The target is a CHY-type domain-containing protein from Saccharomycetales, and the sequence used here may be just one domain of it.

Target sequence: MPLVLGPVVDNETRCVHYHSSLDVIAIKFKCCGRFYPCYKCHEECETHPVEKWPKAELATAQIILCGCCKSLLTFLEYSGHGDRCMSCGANFNPGCSNHYDIYFDVEKKKERITDEI

Starting minibinder, 66 residues: QFINMSYSEYDVKYKEFRRLMREIRRLKRLAKGGDPRILRRIRMLKRMARRLKRILNIWVDQENAQ

This is the structural model for those sequences.
Amino acid sequence: MPLVLGPVVDNETRCVHYHSSLDVIAIKFKCCGRFYPCYKCHEECETHPVEKWPKAELATAQIILCGCCKSLLTFLEYSGHGDRCMSCGANFNPGCSNHYDIYFDVEKKKERITDEI
Amino acid sequence: QFINMSYSEYDVKYKEFRRLMREIRRLKRLAKGGDPRILRRIRMLKRMARRLKRILNIWVDQENAQ
Repeated sequence: MPLVLGPVVDNETRCVHYHSSLDVIAIKFKCCGRFYPCYKCHEECETHPVEKWPKAELATAQIILCGCCKSLLTFLEYSGHGDRCMSCGANFNPGCSNHYDIYFDVEKKKERITDEI
Repeated sequence: QFINMSYSEYDVKYKEFRRLMREIRRLKRLAKGGDPRILRRIRMLKRMARRLKRILNIWVDQENAQ
């Protein structure tokens, strides 16, 4: 079970930046190998820039910690199971996909334009 | 309908859409008194923005269906 660093506020890896009931993951950072709840936690605690996980490692590297059951998941296991932990069924925050490009070498998901013209 | 476009082309068109929307908002503020030249420009920019919105949204739907 890896140590989760940063300003964690509970035993399910919630932090001062993200602490909704759904904010229950920590992420292993490629640049240092350390687990933090979010990129803001890493930014506050480290002086080096974030290095993204390469595409080739997303199926094999155990990068995501589920704070609920403490299972380690690959990015593909984490992102491919309907915003739920495949081990325990805990709901994850679907909004984390808006930040995938900070951590992982993936294309940022595009959303429909809803502006009224 | 199918839109054949790369992610980089999407980004270029999205930036243009945002630029058109900013200019439309600016011209709406300048349209005091109903100046017909400003109103015609707004209509033209709206037509361009609607076309881009349609293209961009069709592309997004295609990419998200994969």

The target's site spans an extended tail, K110 to I117, and a patch of loops, strand and short helices that includes Y18, D23 to I25 and N93 to H99. The starting binder holds the tail with two helices. All structures are computed, and so is every verdict on whether binding rises, falls or holds; nothing is measured.

Each variant is compared with the working design, the best so far. Substitutions are always in the binder, and the partners they touch are target residues.

## Variant 1: position 63

E63, in the binder's terminal loop, has no lasting target contact. Is E to R at position 63 predicted to weaken binding?

Result: No, binding looks unaffected, and the starting design stays. R63 forms a salt bridge with D83 and hydrogen bonds with P94, S97 and N98, yet these contacts bring no clear benefit.

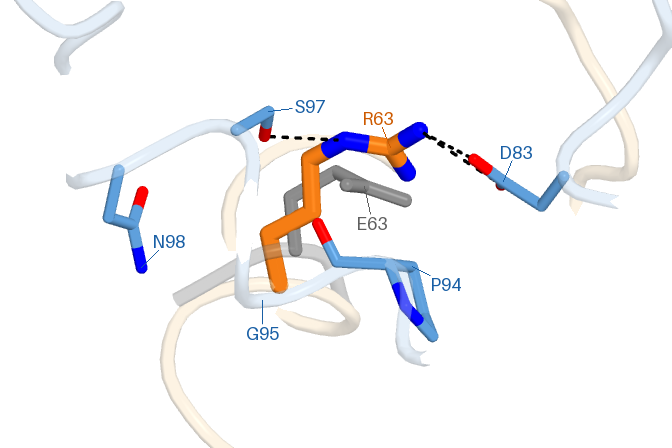
E to R at position 63, old side chain gray and new orange, with target D83, P94, S97 and N98 in blue. Each close-up shows one of several predicted models, with close polar atoms joined by dashes; the discussion ignores those that don't recur across predictions.

## Variant 2: positions 60 and 64

V60, in helix 2, rests against K110, E111 and R112, while loop residue N64 grazes K109 and K110. Do V to L at position 60 and N to D at position 64 give a firmer predicted hold?

Result: Yes, firmer, and both enter the working design. The pose shifts: L60 touches K110, D64 hydrogen-bonds to Y18, and binder A65 settles against N93 and G95. Anchoring the loop may explain the gain, though neither substitution is isolated.

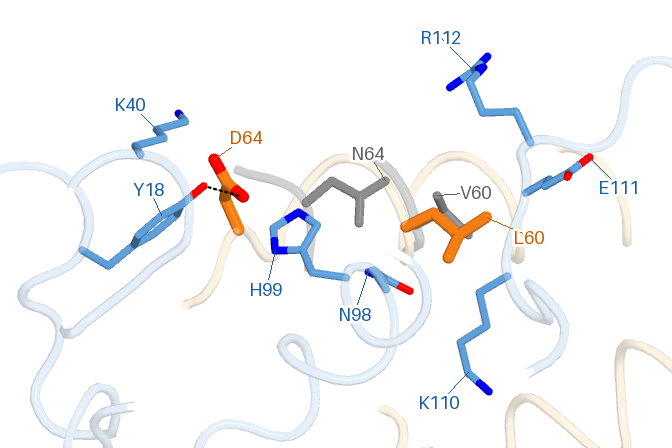
V to L at position 60 and N to D at position 64, with target Y18 and K110 to R112.

## Variant 3: positions 17 and 66

F17, in helix 1, contacts I113, D115 and I117. The binder's last residue, Q66, hydrogen-bonds to the backbone of T13, V24, I25 and P37. Are F to Y at position 17 and Q to F at position 66 a predicted downgrade?

Result: Yes, a downgrade, with no reliable pose. Phenylalanine cannot supply glutamine's side-chain hydrogen bonds, and tyrosine brings a hydroxyl to a greasy contact. Either could be responsible.

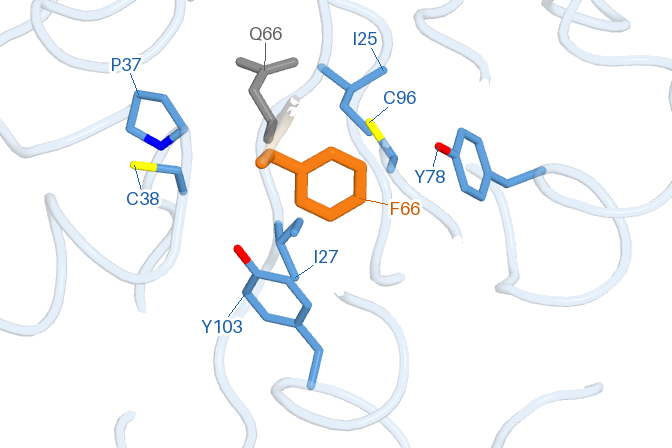
Q to F at position 66, with target I25, P37, C38 and Y103.

## Variant 4: positions 50 and 53

In helix 2, R50 lies against I117, while K53 touches I113 and I117 and hydrogen-bonds to the D115 backbone. With R to Y at position 50 and K to A at position 53, would predicted binding stay the same?

Result: No, it would fall sharply, and the pose becomes uncertain. Alanine lacks lysine's reach and bonding group, though the bulky tyrosine may also contribute.

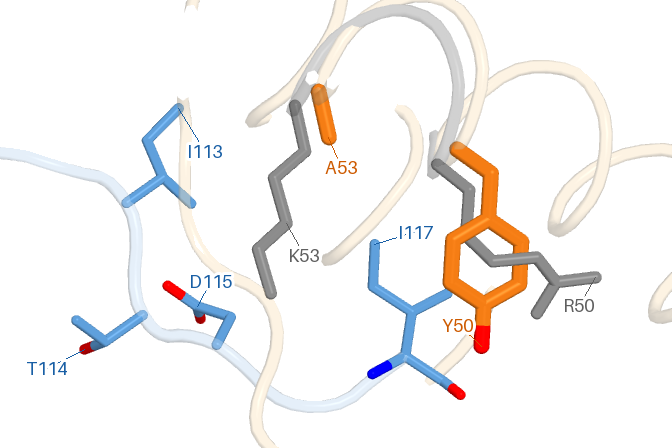
R to Y at position 50 and K to A at position 53, with target I113, D115 and I117.

## Variant 5: positions 10 and 65

Y10, in helix 1, leans on K110. Loop residue A65 fits against N93, G95 and C96, its backbone bonded to H99. Do Y to I at position 10 and A to V at position 65 weaken predicted binding?

Result: Yes, greatly, leaving no dependable pose. Branched valine may crowd the loop, or the lost aromatic ring may matter.

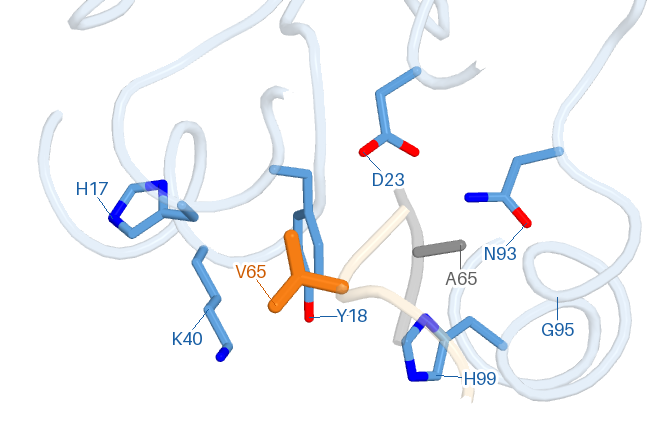
A to V at position 65, with target N93, G95 and H99.

## Variant 6: positions 7 and 64

Y7, in helix 1, touches P94, S97 and K110, and binder D64 bonds to Y18. Is the target expected to be held more firmly after Y to Q at position 7 and D to E at position 64?

Result: No, less firmly, and the pose is unresolved. Glutamate's extra length might misplace the bond to Y18, but the two effects cannot be separated.

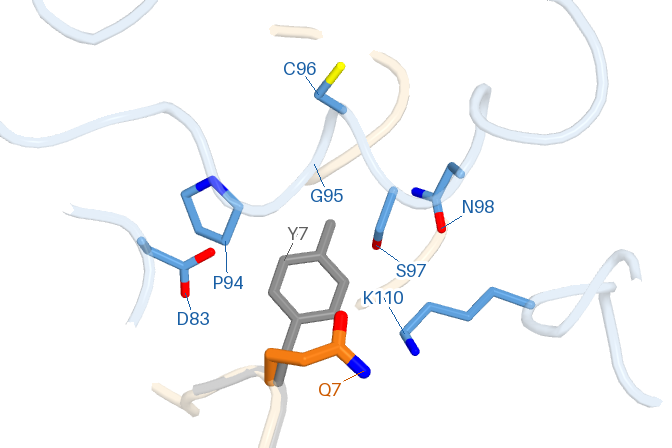
Y to Q at position 7, with target P94, S97 and K110.

## Variant 7: positions 7 and 46

Binder Y7 still touches P94, S97 and K110, and K46, in helix 2, meets I117. Should Y to H at position 7 with K to F at position 46 count as a predicted downgrade?

Result: Yes. No trustworthy pose emerges, so contacts cannot show which substitution is responsible.

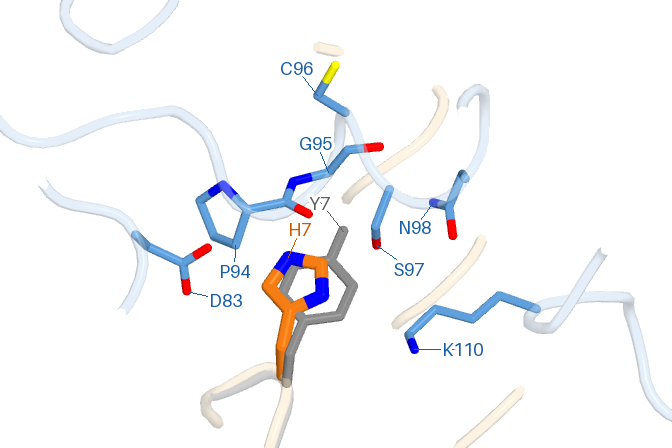
Y to H at position 7, with target P94, S97 and K110.

## Variant 8: position 53

Binder K53 lies across I113 and I117 and bonds to the D115 backbone. If K to Q at position 53 were the only difference, would predicted binding stay the same?

Result: Yes, about the same, so lysine stays. Q53 keeps those contacts and also bonds to the I113 backbone. Reach and hydrogen bonding seem to matter here more than charge.

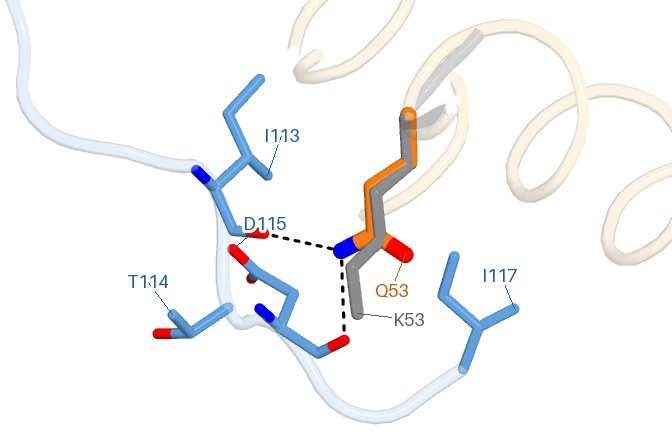
K to Q at position 53, with target I113, D115 and I117.

## Variant 9: position 17

Binder F17 sits against I113, D115 and I117. Is F to H at position 17 expected to weaken binding?

Result: Yes, and no convincing pose remains. A smaller, polar ring probably suits the two isoleucines poorly, consistent with the earlier loss involving tyrosine.

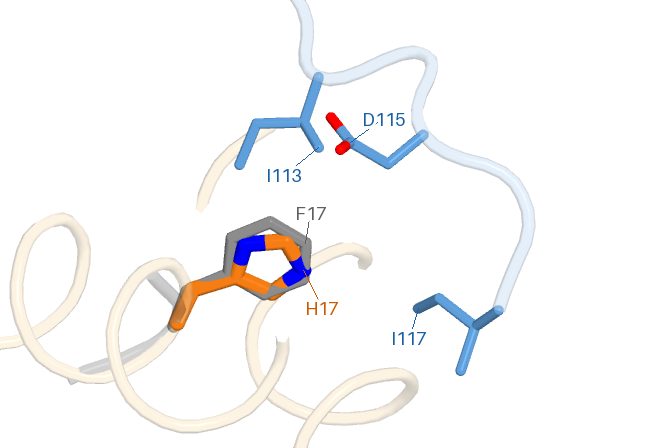
F to H at position 17, with target I113, D115 and I117.

## Variant 10: position 65

Binder A65 nestles against N93, G95 and C96. Does A to G at position 65 tighten the predicted hold?

Result: Yes, and glycine joins the working design. G65 keeps the backbone bond to H99 and adds one to the G95 backbone. Shedding the methyl group probably lets the chains approach more closely.

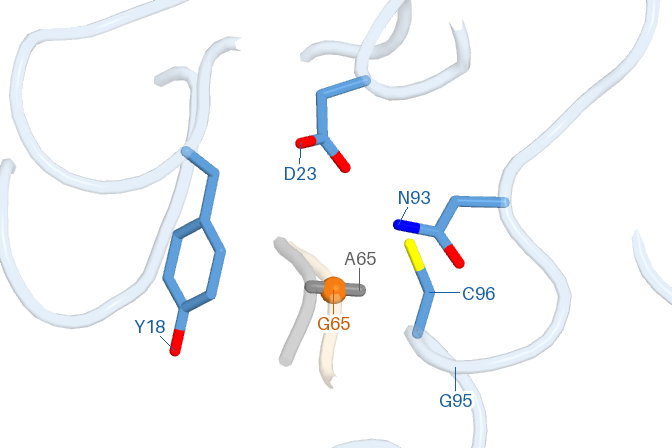
A to G at position 65, with target N93, G95 and C96.

## Variant 11: position 14

Y14, in helix 1, lies against K110 and I113. Is Y to K at position 14 a step down in predicted binding?

Result: Yes, a step down. K14 gives up that packing and puts a positive charge near K110, which likely repels it. Binder Y10 also loses contact with K110.

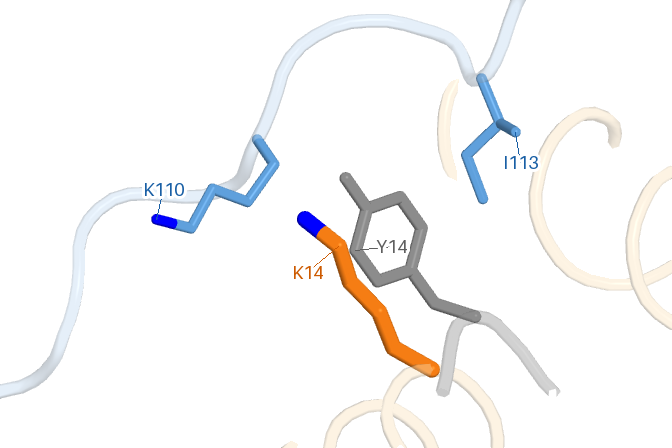
Y to K at position 14, with target K110 and I113.

## Variant 12: position 65

Binder G65 bonds through its backbone to G95 and H99. Would G to S at position 65 alone leave predicted binding unchanged?

Result: No, it would drop steeply, with no reliable pose. Taken with the alanine and valine results, this suggests very little room for a side chain.

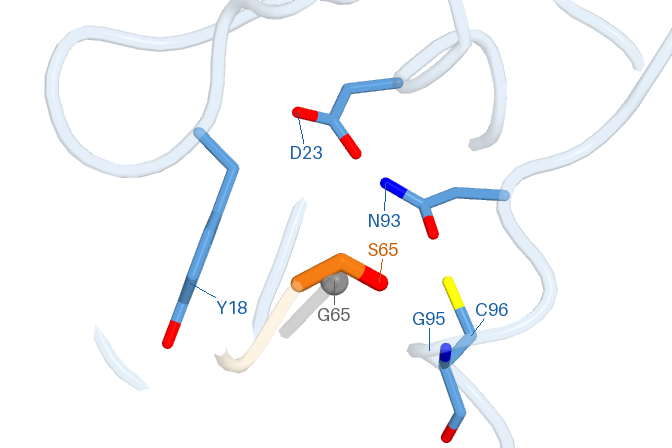
G to S at position 65, with target N93, G95 and C96.

## Variant 13: position 60

In the current model, binder L60 touches K109. Does L to I at position 60 weaken predicted binding?

Result: No, binding looks unaffected, and leucine is retained. I60 rests on K110 instead, suggesting that either hydrophobic shape can lie along a lysine's carbon chain.

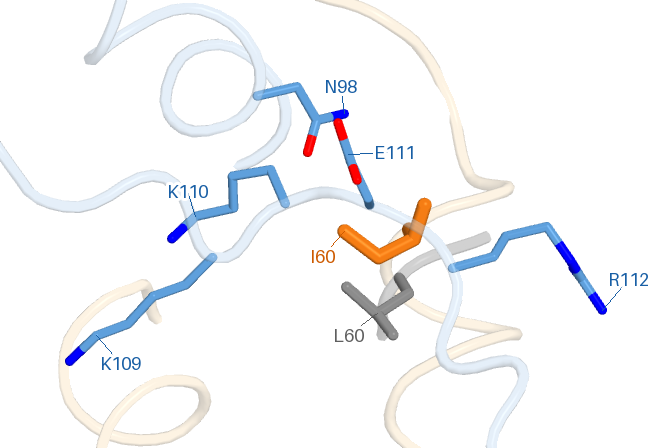
L to I at position 60, with target K109 to R112.

## Variant 14: positions 18 and 46

R18, in helix 1, forms a salt bridge with D115, and binder K46 touches I117. Do R to V at position 18 and K to E at position 46 give a firmer modelled grip?

Result: No, a looser one. V18 has no lasting contact, and binder F17 loses D115, although E46 still reaches I117. The missing salt bridge and the added negative charge near an acidic tail are both plausible causes.

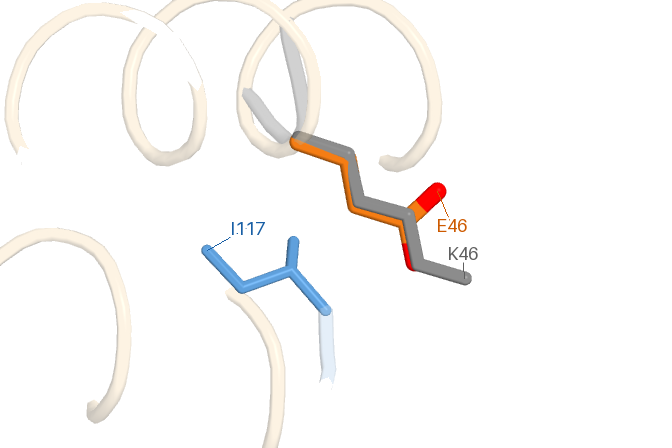
K to E at position 46, with target I117.

## Variant 15: position 46

Binder K46 lies beside the target's last residue, I117. Is K to L at position 46 a predicted downgrade?

Result: Yes. L46 still touches I117, so the contacts do not explain the loss. Every replacement tried here removes a positive charge, which may help attract the target's acidic end.

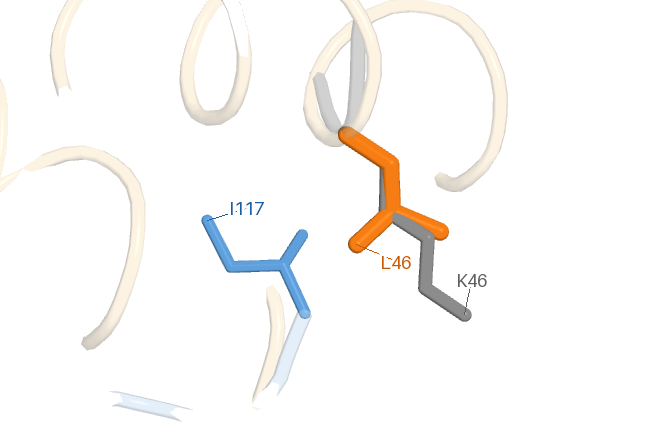
K to L at position 46, with target I117.

## Variant 16: positions 5 and 61

Loop residue M5 only brushes D83, while D61, in helix 2, forms a salt bridge with R112. Would predicted binding hold steady with M to R at position 5 and D to W at position 61?

Result: No, it would fall a long way. R5 finds no stable partner, W61 merely skims R112, and binder R50 loses a bond to the I117 backbone. The broken salt bridge is a likely contributor, but is not tested alone.

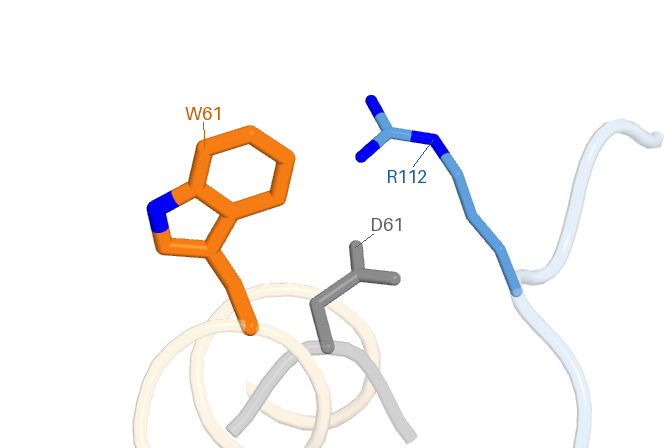
D to W at position 61, with target R112.

## Variant 17: positions 65 and 66

Binder G65 bonds to G95 and H99, and Q66 to T13, V24, I25, P37 and Y103. Do G to S at position 65 and Q to P at position 66 weaken predicted binding?

Result: Yes, severely, and the pose is uncertain. Proline lacks glutamine's hydrogen-bond donors, but serine alone already causes a large loss, so proline's share is unknown.

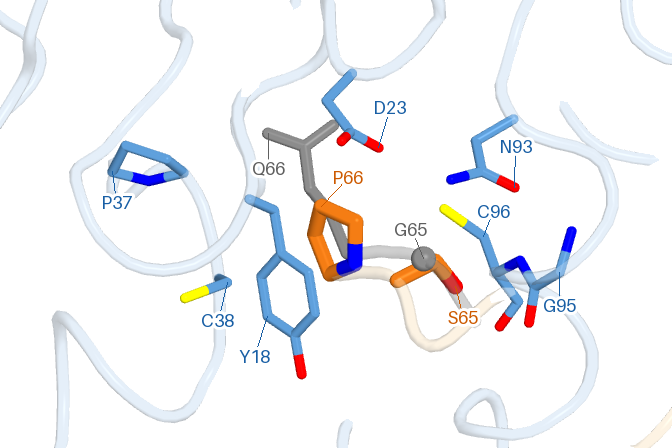
G to S at position 65 and Q to P at position 66, with target P37, C38, N93 and G95.

## Variant 18: positions 10 and 14

Binder Y10 and Y14 both touch K110, and Y14 also meets I113. Do Y to F at position 10 and Y to V at position 14 secure the target more firmly in the prediction?

Result: No, less firmly. Neither new residue keeps a steady contact, and binder R18 loses its salt bridge with D115. The tyrosines may together help position the tail.

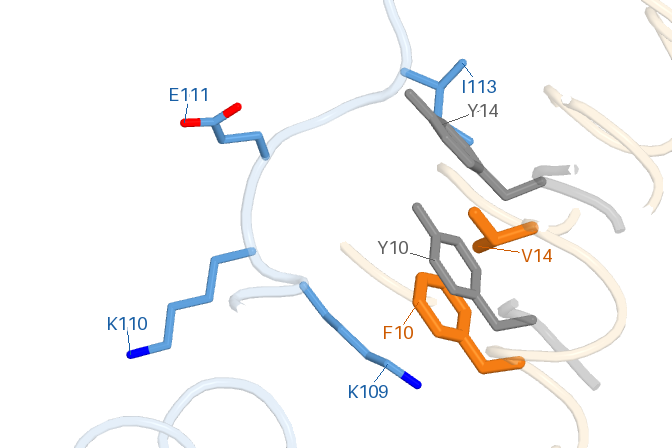
Y to F at position 10 and Y to V at position 14, with target K110 and I113.

## Variant 19: positions 7 and 63

Binder Y7 now rests on S97, and E63 lightly touches N93 and G95. Are Y to D at position 7 and E to R at position 63 a predicted downgrade?

Result: No, a large upgrade, and both are kept. D7 forms a salt bridge with K110, despite lying near the like-charged D83. R63 lies against P94 and G95 and hydrogen-bonds to P94 and N98, while binder L60 gains E111 and R112. Arginine alone made little difference in the starting design, so the gain may reflect D7, the pairing or the remodelled loop.

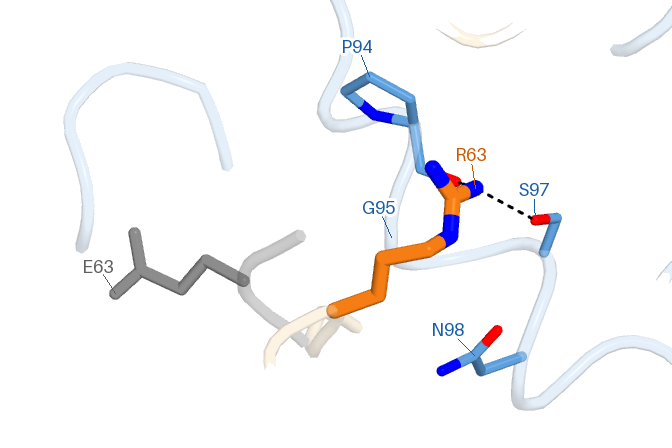
E to R at position 63, with target P94, G95, S97 and N98.

## The resulting design

Variant 19 is the best overall, with a confidently modelled interface and far better predicted binding than the start. It carries the new residues D7, L60, R63, D64 and G65.

Final sequence: QFINMSDSEYDVKYKEFRRLMREIRRLKRLAKGGDPRILRRIRMLKRMARRLKRILNIWLDQRDGQ

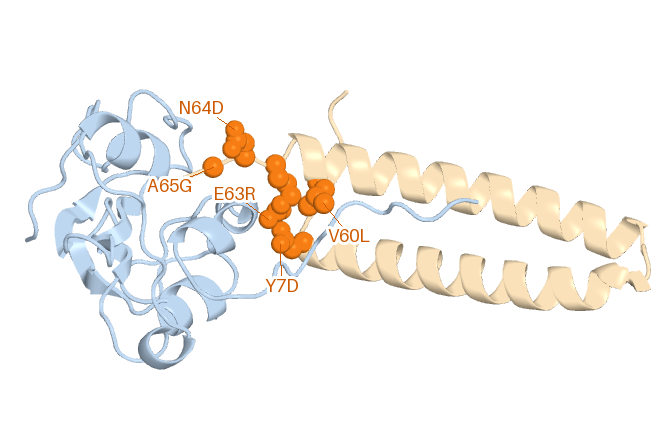
The final complex, target pale blue and binder pale orange, with side chains that differ from the start as orange spheres.

## What the target wants

Along the target's tail, the predictions favor hydrophobic packing flanked by complementary charges. Binder F17 and Y14 cover I113, with F17 also reaching I117, and Y10 rests on K110. Binder D7 and D11 pair with K110, R18 with D115, and D61 with R112, though these pairs are not tested singly. Position 53 suits a long hydrogen-bond donor, K or Q, position 60 takes L or I, and position 46 does best with lysine.

On the neighbouring patch, the predictions favor a close-fitting binder loop: R63 against P94, D64 bonded to Y18, glycine at 65, and Q66 bonding to the target's backbone.

They disfavor a side chain at binder position 65, a polar ring at 17, a positive charge at 14 and leucine at 46. Variants that remove the salt bridges at 18 or 61, or replace Q66, also fare worse, although always alongside another substitution.